Refining a nanobody against a DUF1292 domain-containing protein

The target is a DUF1292 domain-containing protein from a Halanaerobiaceae bacterium, or possibly one domain of it: MANEGTFWIDEEEGLLIIRDMDGVEDQFVIEDELFIDDNRYLILIPEESIDDAEAEAFVLKIINDQDEEVLTVIDDEEEFQMVKENYESLP

The starting binder is a 120-residue nanobody: QVQLVESGGGLVQAGGSLRLSCAASGSSYPFDLMGWYRQAPGKQREVVATSTSDRNTNYADSVKGRFTISRDNDKNTVDLQMNNLKPEDTADYYCRATLWATPTTFRIYWGQGTQVTVSS

Co-folded model of the target and the binder:
């Protein structure tokens, strides 16, 4: 999946909004935020599933590319293990 | 199909103790993280305590030294021993479990909750 569309954060509502190339917006609750070695990670739950007894959560990485924030995925096993350990140690 | 069932809630006097238990069914493997959350009326749900499958534990500051989380990976249970209870510990207590599916996704499961009331 190529990087398609834009995102922004509504800090007052605690939401991340992703707008795809067709203008369709999806909203995610930011369940948590991690800062590890100058990298920023978001734990996201689709807003429509936040009250469900079972939900799927997504981890995305925010990087700064030439003064622009870009969402990307974690594709390195060592990085994944570091994120997992940090997330699981949060109170 | 995963199900989490809490038990052990009830009415207790301040200074007293309760032990909450959560039994998980429908998973053949230990969850990556299990824990207890609570929600008082009109307030946001907050974390109380968590435990990884290798029993690394974390606690909210408000309960450190009073609450102890423990888990049994063979029985797929997680317990919360609550000592020196205070009226501000009054809340619905929820069991939560997570299981990583891929490096970037995990499943979150919630129980239905058990009520704890601490009277002064």
């Amino acid at each position: 999946m190529a990087n398609e569309g834009t995102f922004w954060i509504d800090e007052e509502e605690g939401l991340l909004i992703i707008r795809d190339m067709d203008g369709v917006e999806d909203q995610f609750v930011i369940e948590d935020e991690l800062f590890i070695d100058d990298n920023r990670y978001l734990i996201l739950i689709p807003e429509e599933s936040i009250d469900d007894a079972e939900a799927e959560a997504f981890v995305l990485k925010i990087i700064n590319d030439q003064d622009e924030e870009v969402l990307t995925v974690i594709d390195d096993e060592e990085e994944f293990q570091m994120v997992k350990e940090n997330y699981e140690s949060l109170p | 199909q995963v199900q989490l069932v809490e038990s052990g809630g009830g009415l207790v006097q301040a200074g007293g103790s309760l032990r909450l238990s959560c039994a998980a069914s429908g998973s053949s493997y230990p969850f990556d993280l299990m824990g207890w959350y609570r929600q008082a009326p009109g307030k946001q749900r907050e974390v109380v305590a968590t435990s990884t499958s290798d029993r690394n534990t974390n606690y909210a500051d408000s309960v450190k030294g009073r609450f102890t989380i423990s888990r049994d990976n063979d029985k797929n249970t997680v317990d919360l021993q609550m000592n020196n209870l205070k009226p501000e510990d009054t809340a619905d207590y929820y069991c939560r479990a997570t299981l990583w599916a891929t490096p970037t996704t995990f499943r979150i499961y919630w129980g239905q909750g058990t009520q704890v009331t601490v009277s002064s």

Residues are numbered sequentially along each chain, without an antibody numbering scheme. Every structure here, and every gain, loss or lack of change in affinity, is a computed estimate rather than a measurement.

The site combines an exposed strand edge with a neighbouring helix. The binder's third complementarity-determining loop, CDR3, and the framework just after it run along that edge, making backbone hydrogen bonds to target Ala53, Ala55, Ala57 and Val59. Beside the edge, target Ile43, Ile45, Phe80 and Tyr87 form a hydrophobic surface. Its rim is mostly acidic, with Glu31, Glu54, Glu56, Glu77 and Glu88, although the helix also carries Lys84.

The first step pairs Asp32Glu with Thr104Asp in the binder, and predicted affinity decreases sharply. In CDR1, Glu32 preserves the salt bridge to target Lys84 and still lies near the like charge of target Glu88. In CDR3, Asp104 keeps the backbone bond to target Val59 but loses threonine's contact with target Ile74. A carboxylate may be unwelcome in that nonpolar setting, though either mutation could contribute. The starting design is retained.

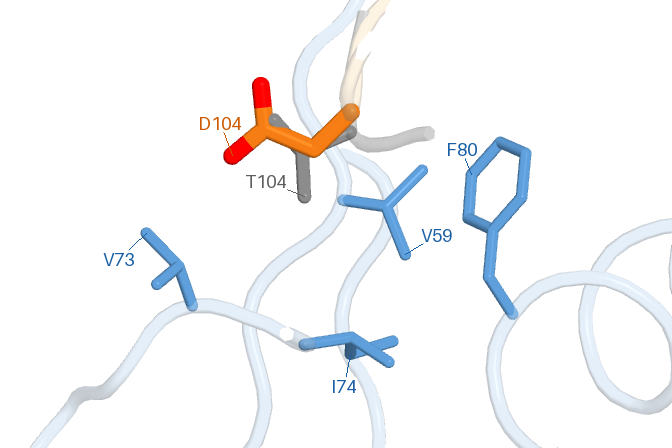
Thr104Asp beside target Val59, Val73, Ile74 and Phe80, with the old side chain in gray, the new in orange and target residues in blue. The close-ups each come from a single predicted structure, whose polar contacts are dashed; some don't hold up in repeat predictions, and the text doesn't count them.

Ile108Asn, in CDR3, brings a large decrease in predicted affinity. The isoleucine rests against target Ile45 and Ala57 while its backbone pairs with target Ala55. With asparagine, the binder cannot be placed reliably, so there are no new contacts to read. A polar amide is probably a poor substitute on this greasy surface.

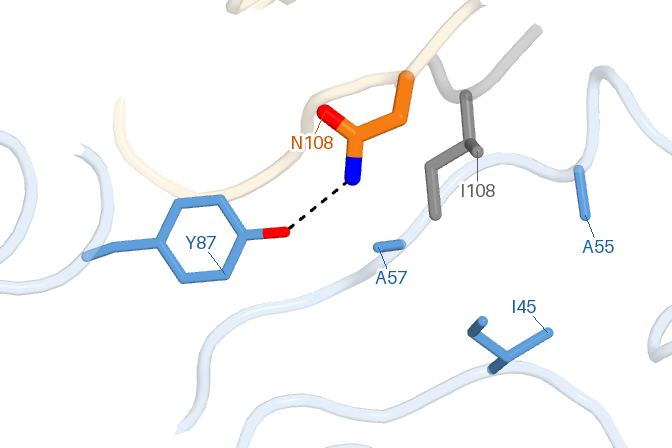
Ile108Asn with target Ile45, Ala55, Ala57 and Tyr87.

With Asp32Trp, predicted affinity again decreases steeply, and the model settles on no dependable complex. Tryptophan cannot reproduce aspartate's salt bridge to target Lys84, and it adds a bulky ring at a charged part of the rim. Either effect could matter.

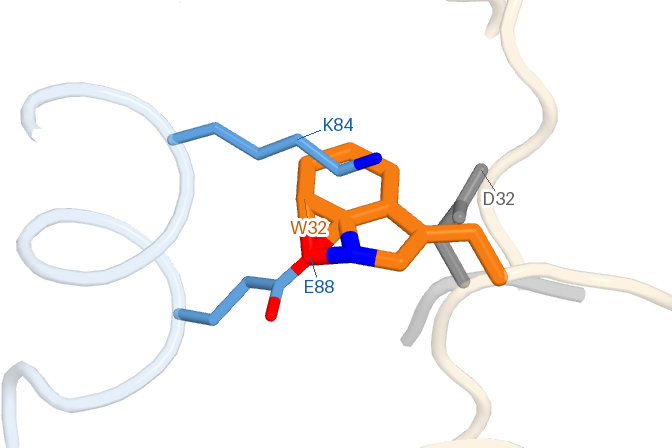
Asp32Trp near target Lys84 and Glu88.

Phe106Ser also decreases predicted affinity greatly. This CDR3 phenylalanine sits among target Ile43, Ala57, Val59 and Tyr87, with a backbone bond to Ala57. The serine variant has no trustworthy docked arrangement, which suggests that strand pairing needs the support of a side chain covering this hydrophobic patch.

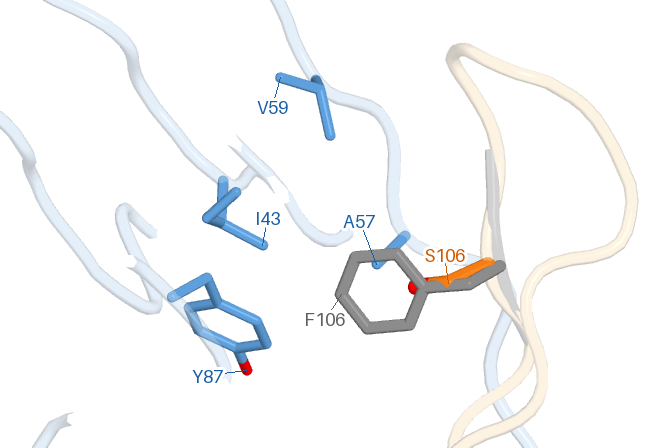
Phe106Ser among target Ile43, Ala57, Val59 and Tyr87.

The next step combines Asp32Glu with Tyr109Trp, and predicted affinity decreases. Binder Glu32 again bridges to target Lys84. At the end of CDR3, Trp109 lies against target Glu54 as the tyrosine does and adds a hydrogen bond to it. These contacts do not explain the loss, and the starting sequence remains the best design so far.

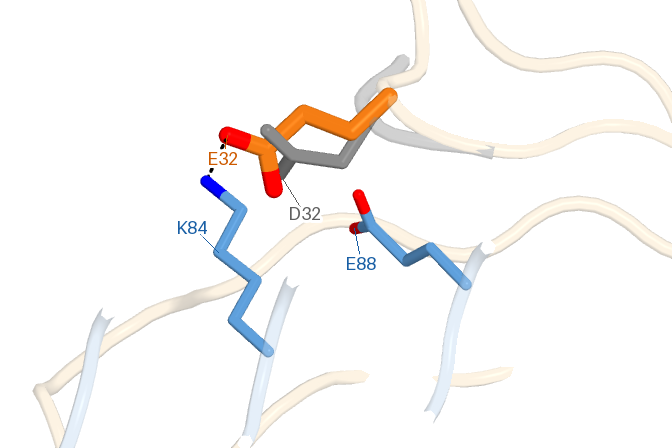
Asp32Glu beside target Lys84 and Glu88.

Arg107Leu increases predicted affinity and gives a new best design so far. The CDR3 arginine forms salt bridges with target Glu54 and Glu56, whereas leucine simply leans on Glu56. Binder Thr52 also eases away from target Glu88. Lost contacts hardly account for a gain. One possibility is that exposed salt bridges are worth little in competition with water, and that a less flexible side chain suits this paired strand.

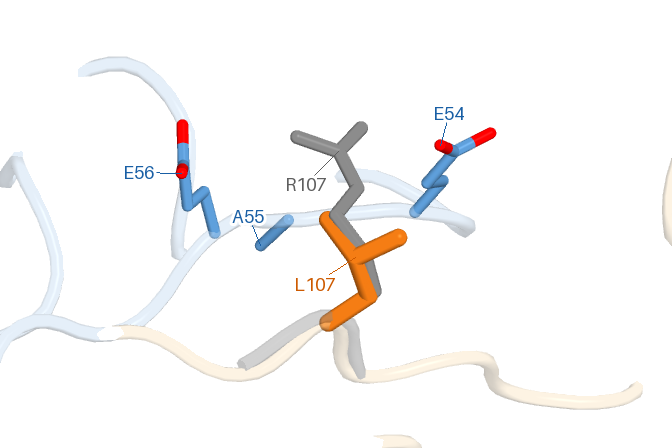
Arg107Leu alongside target Glu54, Ala55 and Glu56.

On that background, Phe106Tyr decreases predicted affinity and is dropped. Tyrosine holds the backbone bond and still touches target Ala57 and Tyr87, but loses target Ile43 and Val59. Among other shifts, binder Arg96 loses its hydrogen bond to target Tyr87. The added hydroxyl probably stops the ring from seating fully in the nonpolar patch.

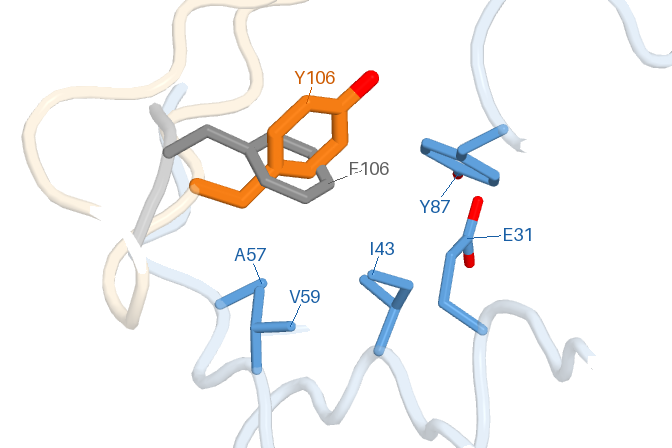
Phe106Tyr with target Glu31, Ile43, Ala57, Val59 and Tyr87.

When Phe106Ala and Ile108Trp are made together, predicted affinity decreases heavily. No reliable binding geometry emerges. Alanine removes the ring that covers target Ile43 and Val59, while tryptophan may crowd the space by target Ile45. The effects cannot be separated, but adding bulk at one position does not make up for removing it at the other.

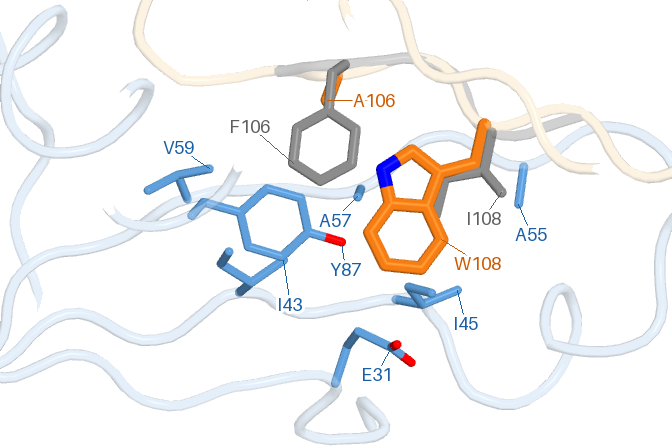
Phe106Ala and Ile108Trp with target Ile43, Ile45, Ala57, Val59 and Tyr87.

Pro103Arg and Thr105Ser, both in CDR3, together increase predicted affinity. Arg103 keeps proline's contact with target Phe80 and reaches target Glu77 to form a salt bridge. Ser105 stays against target Glu56 and Phe58 and gains a hydrogen bond to Glu56, while binder Thr104 now meets target Val73. Both mutations add polar interactions without giving up packing, so either could help. They join Leu107 in the best design so far.

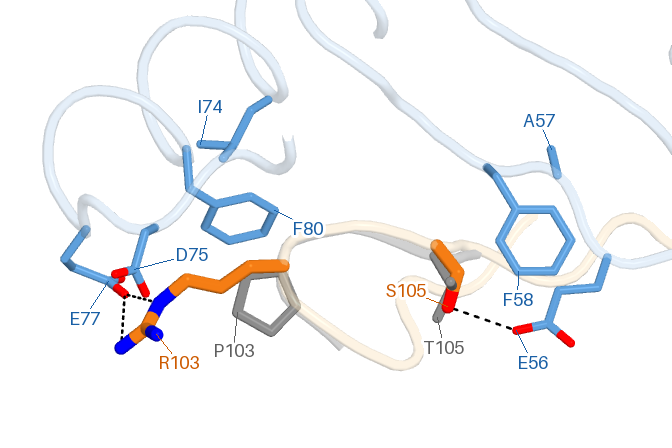
Pro103Arg and Thr105Ser with target Glu56, Phe58, Glu77 and Phe80.

Combining Asp32Asn with Arg103Gly produces a large decrease in predicted affinity. Neutral Asn32 gives up the salt bridge to target Lys84. Gly103 gives up the one to target Glu77 and only grazes target Phe80, and binder Trp100 comes away from target Val59. Lost charge pairing and a floppier loop are both plausible causes.

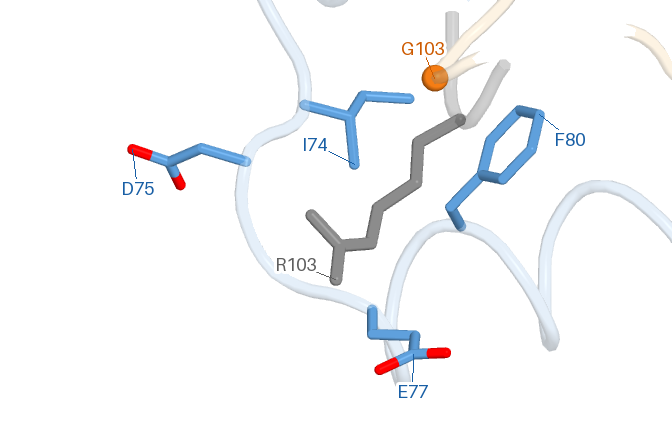
Arg103Gly near target Ile74, Asp75, Glu77 and Phe80.

Leu33Asn with Ser105Lys leaves predicted affinity essentially unchanged. In CDR1, Asn33 replaces leucine's packing against target Glu88 with hydrogen bonds to its side chain and backbone. Lys105 exchanges serine's hydrogen bond to target Glu56 for a salt bridge and still touches target Phe58. These may be even trades, or their effects may cancel. Neither is carried forward.

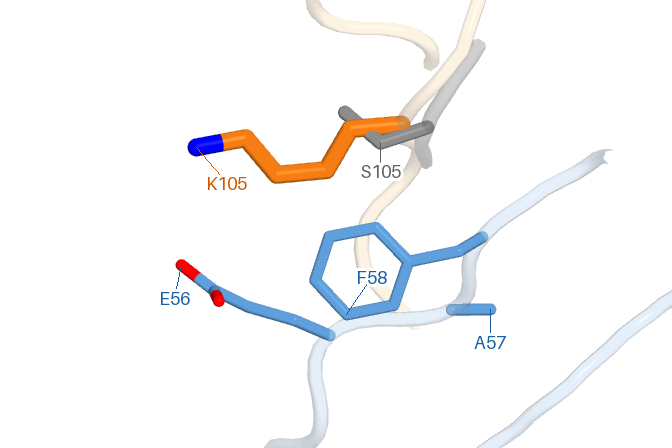
Ser105Lys beside target Glu56, Ala57 and Phe58.

Thr52Leu is then paired with Arg103Gly, and predicted affinity decreases strongly. In CDR2, Leu52 makes fuller contact with target Glu88 than threonine does. Gly103 again forfeits the salt bridge to target Glu77 and most of the contact with target Phe80. The glycine is the likelier cause, since both steps containing it fare badly, though it is never tested alone.

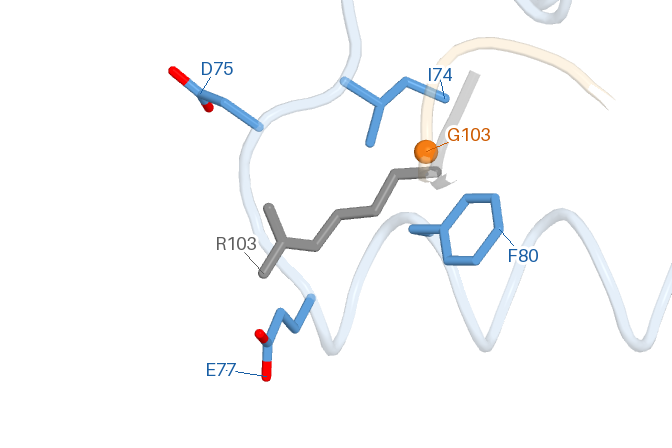
Arg103Gly with target Glu77 and Phe80, and nearby Ile74 and Asp75.

For Trp100Arg plus Phe106Trp, the result is a steep decrease in predicted affinity. Trp100, in CDR3, lies against target Val59, Phe80 and Lys84 and hydrogen-bonds to target Glu88. Of these, arginine keeps only Phe80, and it pairs with target Glu77 while binder Arg103 loses that partner. Trp106 retains phenylalanine's contacts and extends to target Phe80 and Lys84. Its wider reach apparently cannot offset the rearrangement, and may help to cause it.

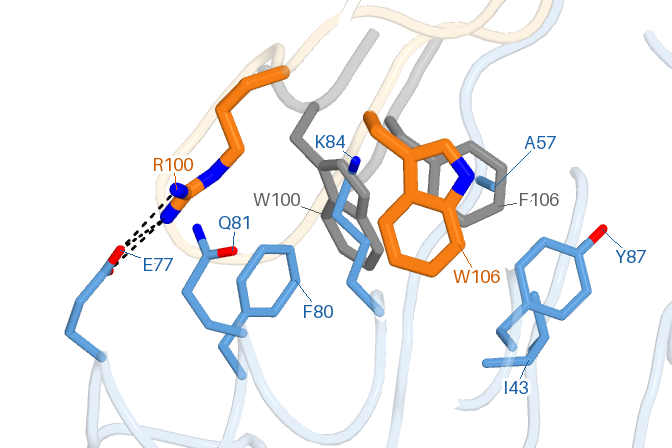
Trp100Arg and Phe106Trp with target Ile43, Ala57, Glu77, Phe80, Lys84 and Tyr87.

Thr102Leu and Ile108Tyr together decrease predicted affinity by a wide margin. Binder position 102 only brushes target Phe80 with either side chain. Tyr108 keeps isoleucine's contacts and adds packing against target Ala55, so the contacts leave the result unexplained. Strain from accommodating the larger ring is one possibility.

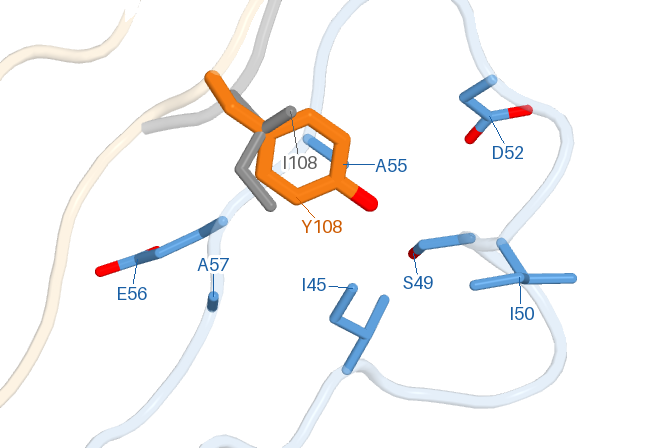
Ile108Tyr with target Ile45, Asp52, Ala55 and Ala57.

With Asn58Trp and Thr104Ser, predicted affinity increases, and both are carried forward. In CDR2, Trp58 gives up asparagine's hydrogen bond and packing at target Ser89 to lie against target Pro91, and proline rings are common partners for aromatic side chains. Ser104 keeps the backbone pairing with target Val59 and the contact with target Val73. It no longer packs against target Ile74, but hydrogen-bonds to the backbones of Val59 and Ile74. The gain could come from either mutation or both.

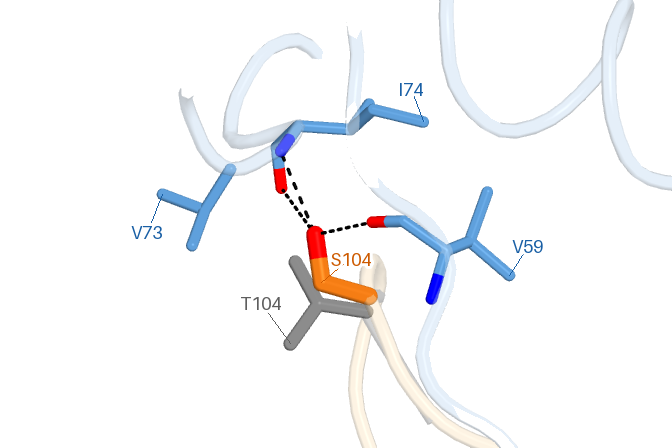
Thr104Ser beside target Val59, Val73 and Ile74.

Ser104Tyr decreases predicted affinity, so serine stays. Tyrosine maintains the backbone pairing and the contact with target Val73, but loses the side-chain hydrogen bonds to target Val59 and Ile74. Its hydroxyl presumably sits too far out to reach those backbone groups.

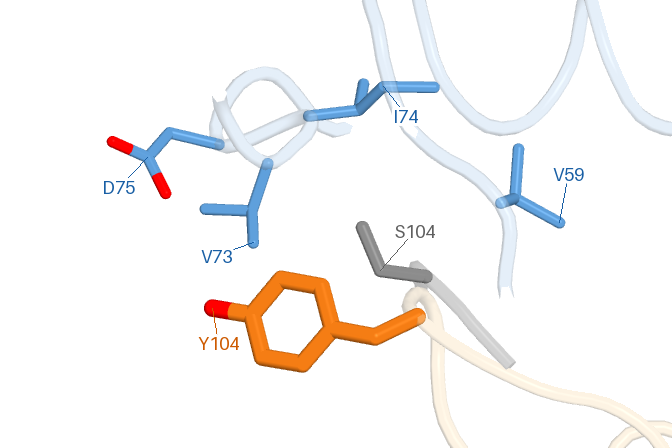
Ser104Tyr with target Val59, Val73, Ile74 and Asp75.

The best design overall carries Asn58Trp, Pro103Arg, Thr104Ser, Thr105Ser and Arg107Leu. Its predicted affinity is far higher than that of the starting nanobody, and its interface is modelled with confidence.

Its sequence is: QVQLVESGGGLVQAGGSLRLSCAASGSSYPFDLMGWYRQAPGKQREVVATSTSDRNTWYADSVKGRFTISRDNDKNTVDLQMNNLKPEDTADYYCRATLWATRSSFLIYWGQGTQVTVSS

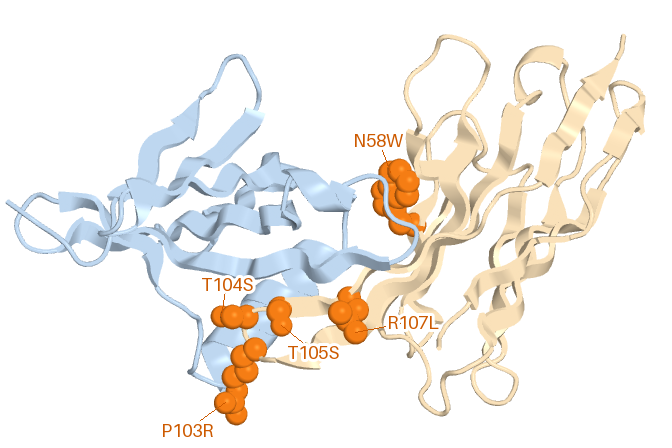
The whole final complex, with the target in pale blue, the binder in pale orange and side chains that differ from the start as orange spheres.

Against this target, the predictions favor a binder whose CDR3 pairs with the exposed strand and covers the hydrophobic surface beside it. Binder Phe106 and Ile108 are the clearest anchors: serine or tyrosine at 106 and asparagine at 108 each decrease predicted affinity. Binder Trp100 appears to link strand and helix. Arginine there and larger rings at 106 or 108 look best avoided, though the evidence comes from paired mutations.

Around that core, the predictions favor binder Asp32 opposite target Lys84, and Arg103 rather than glycine opposite target Glu77. They prefer a small hydroxyl side chain at binder position 104, close to the target backbone, over a bulky or perhaps an acidic one. Binder Ser105 and Trp58 belong to favorable pairs, although their separate contributions are unknown. Charge matching needs judging position by position, since at binder position 107 the predictions prefer leucine to arginine even beside target glutamates.